Minibinder substitutions against chemotaxis protein CheW

The target is chemotaxis protein CheW from Lachnospiraceae.

Target sequence: MPSENTKTVLCIPGRNRRCAIEFPYIKEICKDMVMSPIPCLPAYFAGVCNYKGTVVPIAYLEEPGLPKEGEEQKNIIVILQYQKYSFGILTDQEPFLTEATPDNQIKGPEKSETGLWMEKEYYMCQDGLYFLLDLEGTVKKMVQK

Starting binder sequence: GEEYEFEFSEEDIKEARELKEKIQKAIDEGNKEEARKVIKELRKKGRKIAKKNFKFEDAEFLAYIFDLAIDEIKEMLELVEENQ

Co-folded model of the target and the binder:
């Protein structure tokens, strides 16, 4: 039986914000990439990086927690692509792949106006609630002002 | 395309940081007129940094990102006004 209502998503875990991203938007998961901070950006932007000759802005989903003494800070950047625009999400949590299906979809608030990242659907996974990133809506918000 | 690396001048970084500190100080003191004035300066500085350091298309995209930062600060000022 074909699973036409099933989406493969990359899930970025977090304490307060958990984001699911449709797999076709994922370009690469990068570790130990060098970032250049820009002090003019808001706190949720960590900076910019040079990804294969392209300037990519890097943002958080939520501010990272302080590492405990003796623990290494993970710097994982998930590179997204929508049309000609590339974005990065910085996380200290290991992303994982799963399937978003009608069986784990739940109703959430419509037309959320939360921050930078637009949300469109909600899925319950074993570790909590994930919003599905509305990347088209997010990019339109950024470039149409 | 070719890979390139970019460096921001120490002067630009220092000036941008000082502007952000001035905005925070003005907000802490309740001086909304000063905060709005410095926000305009920060917008100009951010767009100038983008044009100086990046190719045209990248600079245009980063200018939109800086405008989002400015809109965030304006929303904070409006919330302070509503708490009266």
């Amino acid at each position: 039986m074909p699973s036409e209502n099933t989406k493969t998503v990359l899930c970025i875990p977090g304490r307060n914000r958990r984001c699911a991203i449709e797999f076709p938007y994922i370009k690469e998961i990068c570790k130990d990439m060098v970032m250049s901070p820009i002090p003019c950006l808001p706190a949720y932007f960590a900076g910019v990086c040079n990804y294969k000759g392209t300037v990519v802005p890097i943002a958080y989903l939520e501010e990272p927690g302080l590492p405990k003494e003796g623990e290494e800070q993970k710097n994982i950047i998930v590179i997204l692509q929508y049309q000609k625009y590339s974005f990065g999400i910085l996380t200290d949590q290991e992303p994982f792949l799963t399937e978003a299906t009608p069986d784990n979809q739940i109703k959430g608030p419509e037309k959320s106006e939360t921050g930078l990242w637009m949300e469109k659907e909600y899925y319950m996974c074993q570790d909590g609630l994930y919003f599905l990133l509305d990347l088209e809506g997010t990019v339109k918000k950024m470039v149409q002002k | 395309g070719e890979e390139y690396e970019f460096e921001f001048s120490e002067e630009d970084i220092k000036e941008a940081r000082e502007l952000k500190e001035k905005i925070q100080k003005a907000i802490d003191e309740g001086n909304k007129e000063e905060a709005r004035k410095v926000i305009k300066e920060l917008r100009k500085k951010g767009r100038k940094i983008a044009k100086k350091n990046f190719k045209f298309e990248d600079a245009e995209f980063l200018a939109y990102i800086f405008d989002l930062a400015i809109d965030e600060i304006k929303e904070m000022l409006e919330l302070v006004e509503e708490n009266q």

All structures and effects on binding described here are computed, not measured.

The first step logs Y to W at binder position 4. Predicted affinity for the target is about the same. The residue sits in the N-terminal loop, and with either aromatic ring the binder has no reliably modeled position on the target, so there are no contacts to compare. The starting design remains the template, on which the next substitution is made.

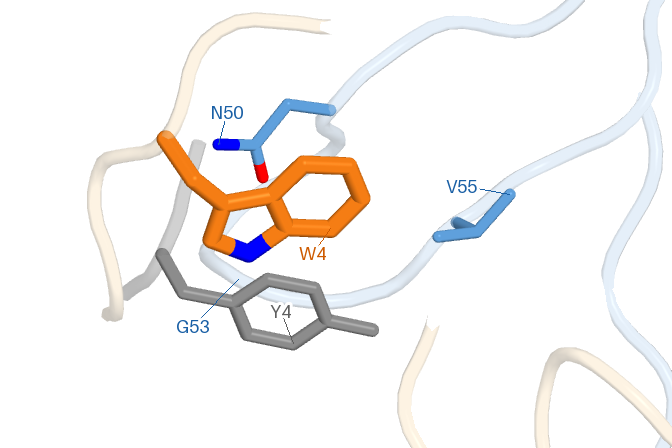
Y to W at position 4 near target N50, G53 and V55, with the old side chain in gray, the new one in orange and target residues in blue. Throughout, dashed lines are the polar contacts of just the one model drawn; the text counts only contacts that most of the models share.

Next to be modeled is E to N at position 3, and it appears to enhance binding. With a neutral amide replacing the negative charge in this loop, the binder settles into a defined pose. N3 only grazes target V34, too little contact to explain the gain. This variant becomes the template.

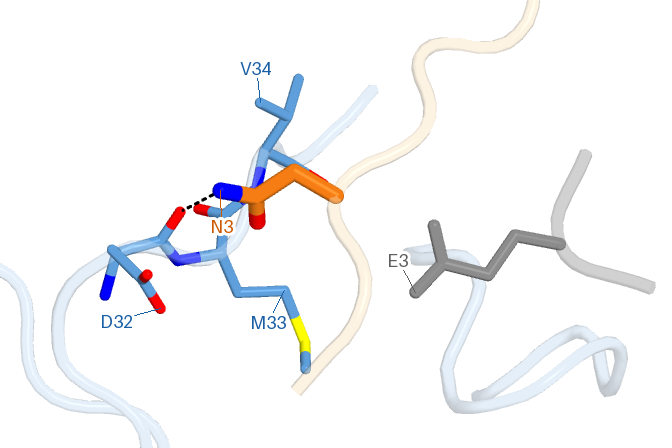
E to N at position 3 near target D32, M33 and V34, with the old binder laid onto the new pose.

The binder bearing G to N at position 1 is predicted to engage the target about as tightly as the template does. Neither residue at the tip of the chain keeps a steady contact. Binder I49 picks up packing against target P39, to no apparent benefit, and G1 stays.

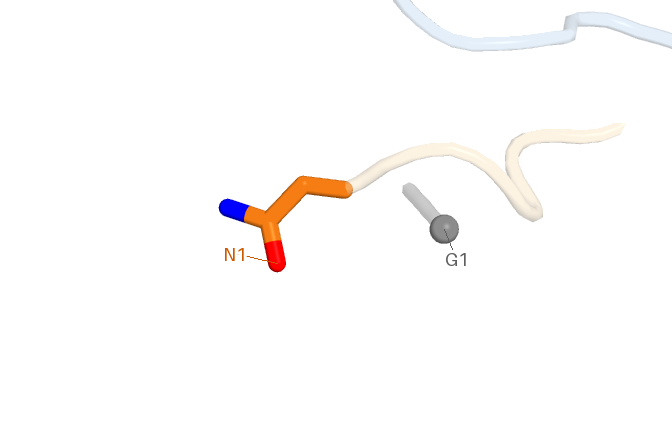
G to N at position 1, with the old binder laid onto the new pose and no target residue close enough to draw.

The next step logs F to M at position 61. Predicted affinity worsens. In the template, F61 on helix 3 packs against target P57, Y85 and V143, whereas the methionine variant has no dependable pose. Methionine is also hydrophobic, but a flexible chain probably fits this patch less well than a flat phenyl ring. F61 is kept.

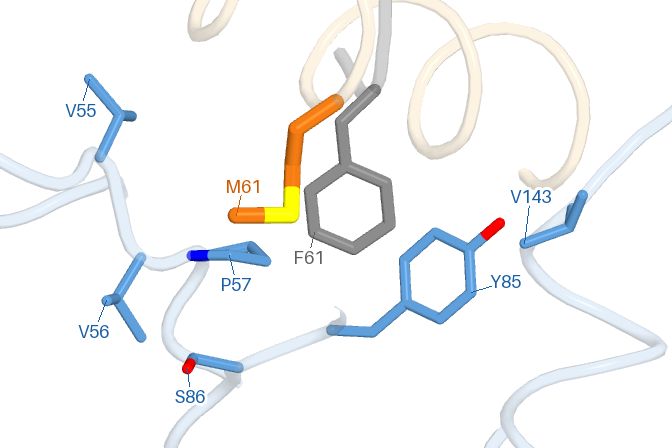
F to M at position 61, with target V55, V56, P57, Y85, S86 and V143.

Modeling F to A at position 66 suggests impaired binding. F66, also on helix 3, rests against I38, C40 and L41 in a hydrophobic loop of the target. With alanine, the binder's placement becomes uncertain, presumably because a methyl group leaves most of that space empty. The template is unchanged.

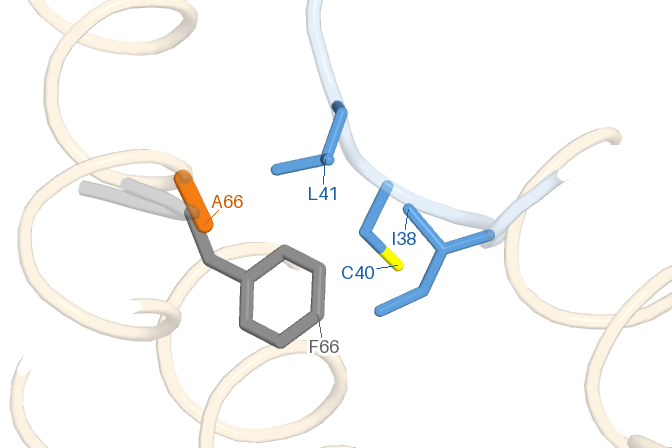
F to A at position 66, with target I38, C40 and L41.

With Y to K at position 64, the binder is expected to hold the target about as tightly as the template does. Both side chains pack against target V143 from helix 3, so the hydrocarbon part of lysine may be enough to stand in for the ring. Binder I49 again gains contact with target P39. The template keeps Y64.

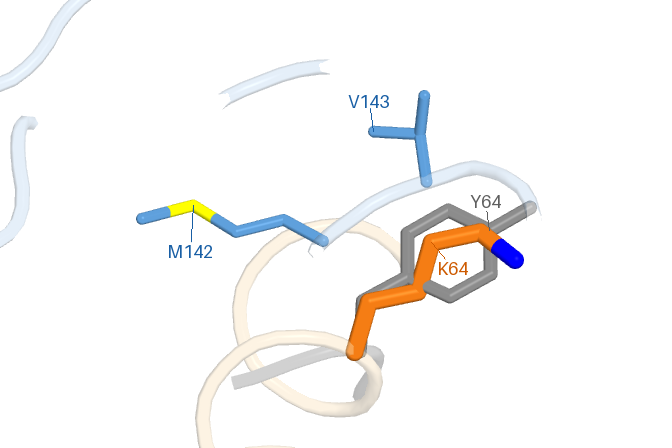
Y to K at position 64, with target M142 and V143.

G to H at position 1 is logged next. Predicted affinity is maintained. Like glycine and asparagine, histidine finds no lasting partner on the target, which suggests that the first residue lies outside the interface. The substitution is not carried forward.

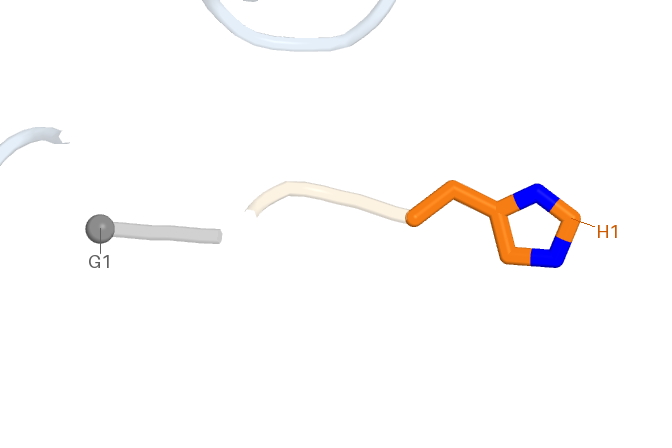
G to H at position 1, with the old binder laid onto the new pose and no target residue near enough to show.

The following model has F to V at position 66, and it appears to weaken binding. The ring's packing against target I38, C40 and L41 again gives way to an uncertain pose. Taken with alanine, valine suggests that being hydrophobic is not enough here and that the side chain also needs size and reach. F66 stays.

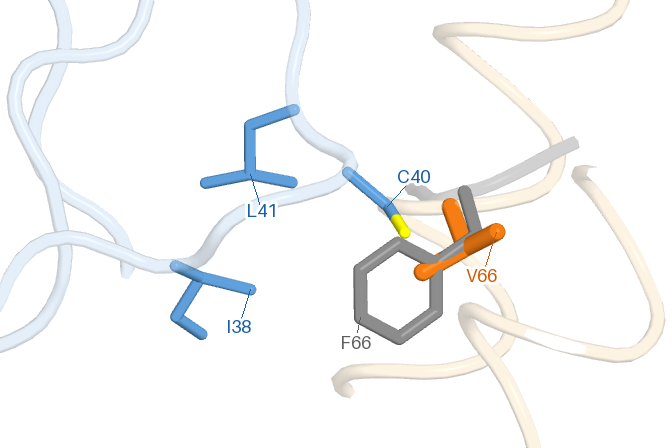
F to V at position 66, with target I38, C40 and L41.

The binder bearing E to P at position 5 is predicted to engage the target more tightly than the template does. Both residues pack against target V34, and on helix 1, binder K20 gains a hydrogen bond to the backbone of target L41. Proline may help by stiffening the N-terminal loop and by offering valine a nonpolar neighbor. P5 joins N3 in the template.

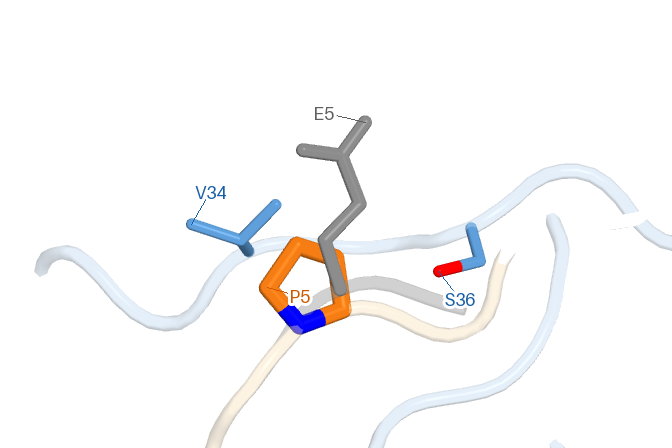
E to P at position 5, with target V34 and S36.

The next entry is E to S at position 2. Predicted affinity improves. In this loop, E2 makes a backbone hydrogen bond to target N50 and packs against target K52, while S2 keeps only the hydrogen bond. The contacts do not explain the gain, since the change gives up a neighboring opposite charge and adds no new partner. S2 is carried forward.

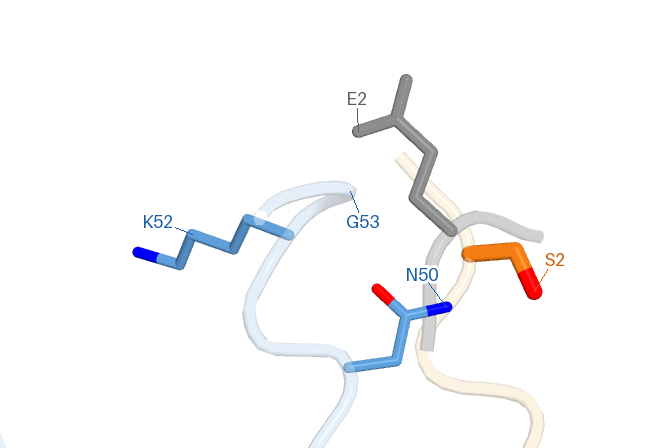
E to S at position 2, with target N50, K52 and G53.

Modeled next is F to I at position 6, which appears to impair binding severely. Like F6, I6 forms a backbone hydrogen bond to target S36 and packs against target V48, C49, N50 and V55. Further up the loop, however, binder N3 loses a hydrogen bond to the backbone of target K52, and binder Y4 loses its backbone bond to target N50. A new hydrogen bond from binder E72 to target Y44 does not compensate. The smaller, branched side chain may fill the site poorly and unsettle the loop. F6 is retained.

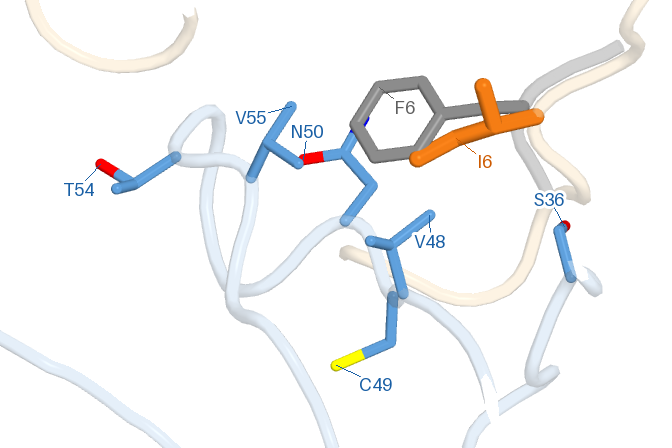
F to I at position 6, with target S36, V48, C49, N50, T54 and V55.

Carrying L to D at position 42, the binder is expected to engage the target less tightly than the template does. L42 on helix 2 only brushes target C40, while D42 packs against it. Binder K20 and K45 also gain contact with C40, and F6 with target S36. However, binder F8 and I13 come away from target P37 and P39, respectively, and Y4 loses its bond to target N50. A carboxylate probably suits this nonpolar loop poorly, even though it makes closer contact. L42 stays.

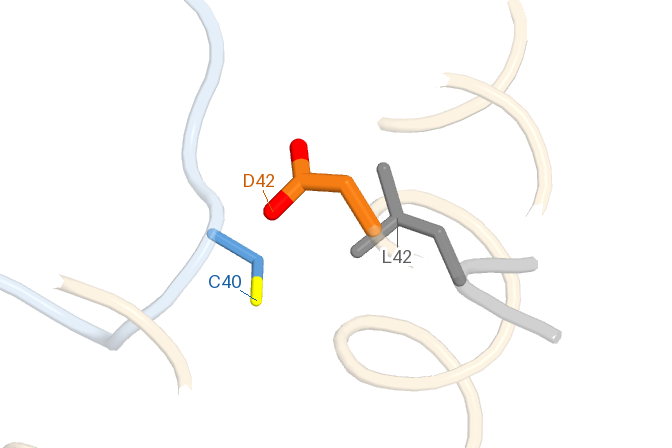
L to D at position 42, with target C40.

F to Y at position 61 is logged next. Predicted affinity worsens sharply. Y61 still packs against target P57 and Y85, and it now contacts target S86 and hydrogen bonds to its backbone, but it no longer reaches target V143. Binder I65 loses target P42 and binder I13 loses target P39, while binder F6 gains target S36 and binder A16 and K20 gain target C40. Making room for the hydroxyl may shift helix 3. With the methionine result, this points to a site that fits a plain phenyl ring closely, and F61 remains.

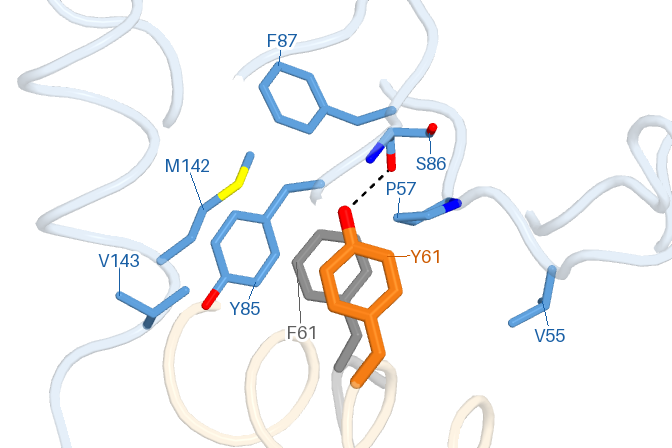
F to Y at position 61, with target V55, P57, Y85, S86, F87, M142 and V143.

When F to V at position 6 is modeled, binding appears much weaker. F6 lies against the target strand residues V48, C49, N50 and V55, but with valine the binder cannot be placed with confidence. Valine is smaller still than isoleucine and likely covers too little of that surface. The template is unchanged.

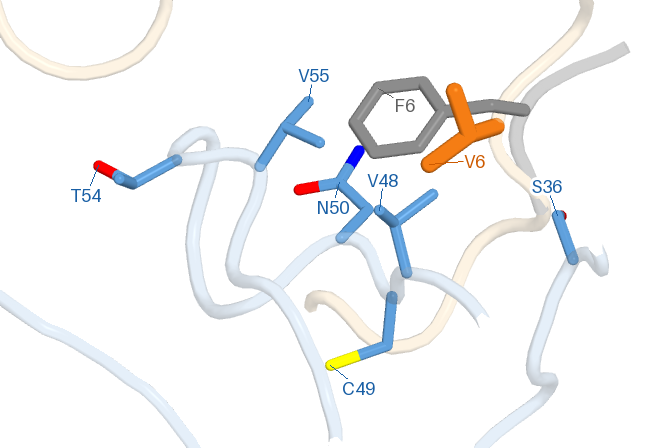
F to V at position 6, with target S36, V48, C49, N50, T54 and V55.

The binder bearing F to Q at position 6 is predicted to engage the target far less tightly than the template does. No reliable pose remains to support the strand packing or the backbone bond to target S36. Branched and polar replacements both fare badly, so the broad aromatic face is probably what this site needs. F6 is kept.

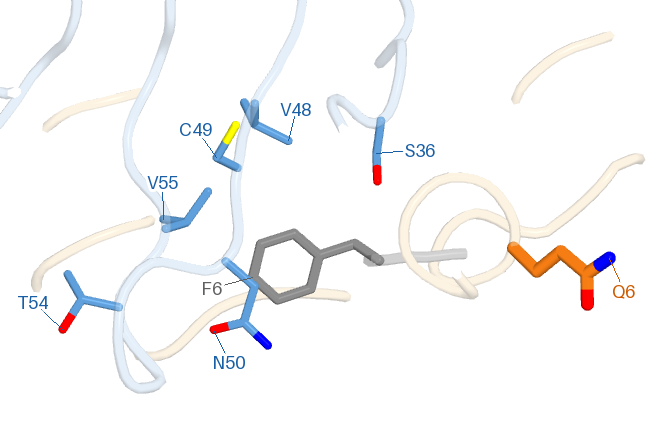
F to Q at position 6, laid onto the template's pose, with target S36, V48, C49, N50, T54 and V55.

The next step logs D to E at position 12. Predicted affinity falls steeply. Both acids, on helix 1, make only marginal contact with target P39, so the local contacts do not account for the drop. Elsewhere, binder N3 and Y4 lose their hydrogen bonds to the target and binder I13 leaves target P39, although binder F6 gains target S36 and binder A16 and K20 gain target C40. The shorter aspartate may help organize the start of its helix. D12 stays.

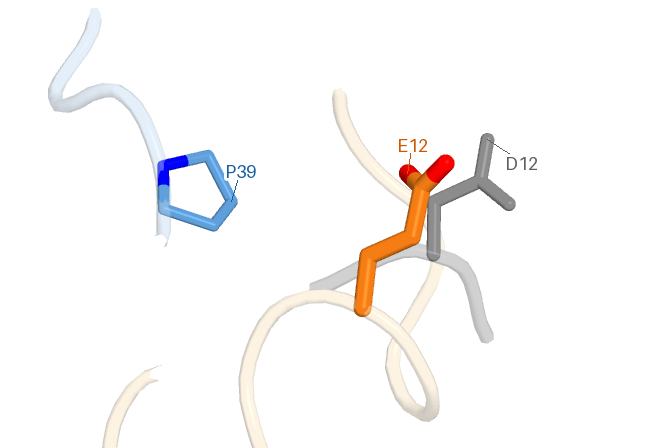
D to E at position 12, with target P39.

The model with D to P at position 58 indicates greatly impaired binding. D58 packs against target V55 from helix 3, and the proline variant has no well-defined pose. Proline restricts the backbone and lacks an amide hydrogen, so it may distort the helix that presents binder F61 and F66. The substitution is dropped.

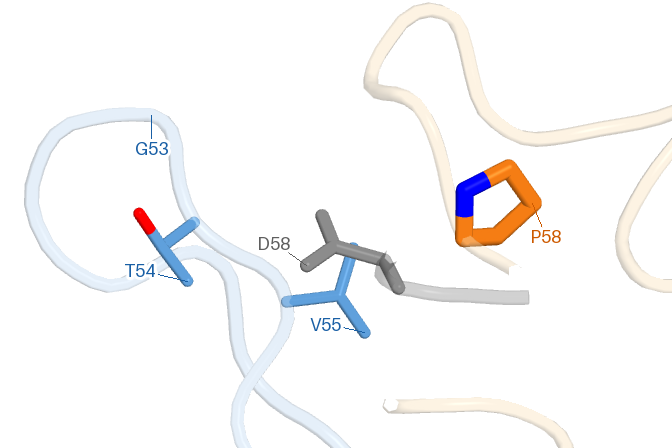
D to P at position 58, with target G53, T54 and V55.

The binder bearing A to L at position 69 is predicted to engage the target far more tightly than the template does. Both residues pack against target P42 from helix 3, but leucine can likely bury much more of the proline's nonpolar ring. Binder F61 trades target V143 for F87, binder K45 gains target C40, and binder F6 gains target S36. Packing is lost between binder I13 and target P39 and between binder E72 and target Y44. L69 enters the template.

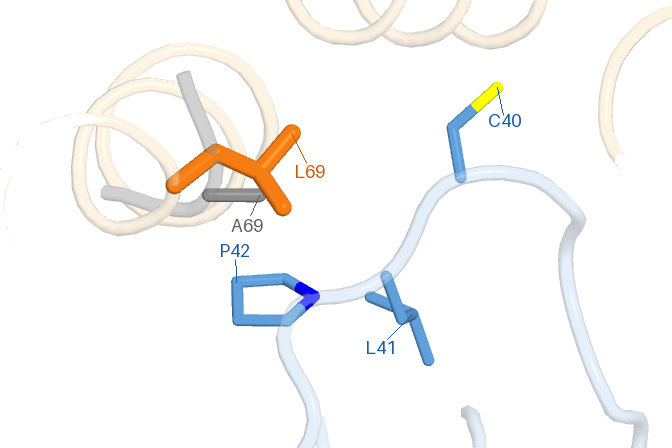
A to L at position 69, with target C40, L41 and P42.

This variant is the best design overall, combining S2, N3, P5 and L69. It has a confidently modeled interface and is predicted to bind far better than the starting design.

Final binder sequence: GSNYPFEFSEEDIKEARELKEKIQKAIDEGNKEEARKVIKELRKKGRKIAKKNFKFEDAEFLAYIFDLLIDEIKEMLELVEENQ

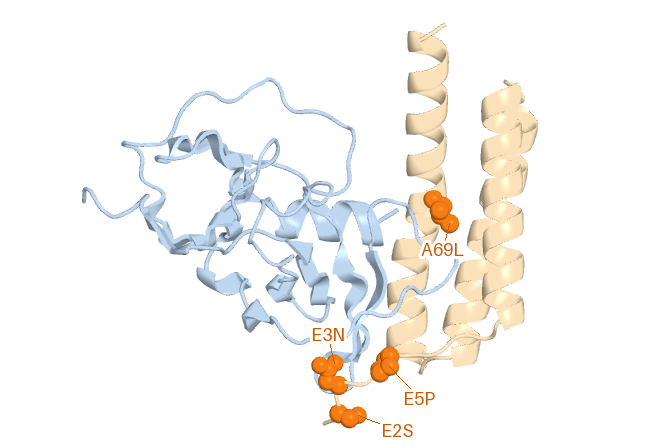
The whole final complex, with the target in pale blue, the binder in pale orange and the side chains that differ from the start as orange spheres.

The predictions favor a binder that covers the target's loop from P37 to P42, and the strands beside it, with well-fitted hydrophobic side chains. Phenylalanine is preferred at binder position 6 against target V48, C49, N50 and V55, at 61 against target P57, Y85, S86 and F87, and at 66 against target I38, C40 and L41. Leucine is strongly favored over alanine at 69, against target P42. Binder F8, I49, F54, L62, I65 and L68 extend this nonpolar surface, though none was varied.

Polar contacts, also untested by substitution, border it. Binder K20, E72 and E75 hydrogen bond to the backbones of target L41, A43 and G115, respectively, E75 also bonds to target Y44, and binder D71 forms a salt bridge with target K145. At the binder's N-terminus, the models prefer serine, asparagine and proline to glutamate at positions 2, 3 and 5, while position 1 tolerates both replacements tried, and position 64 accepts lysine.

The predictions argue against shrinking the phenylalanines at 6, 61 and 66, adding a hydroxyl at 61, putting aspartate at 42 or proline at 58, and lengthening D12 to glutamate. An added hydrogen bond or a closer contact is no guarantee of better predicted binding when packing is lost elsewhere.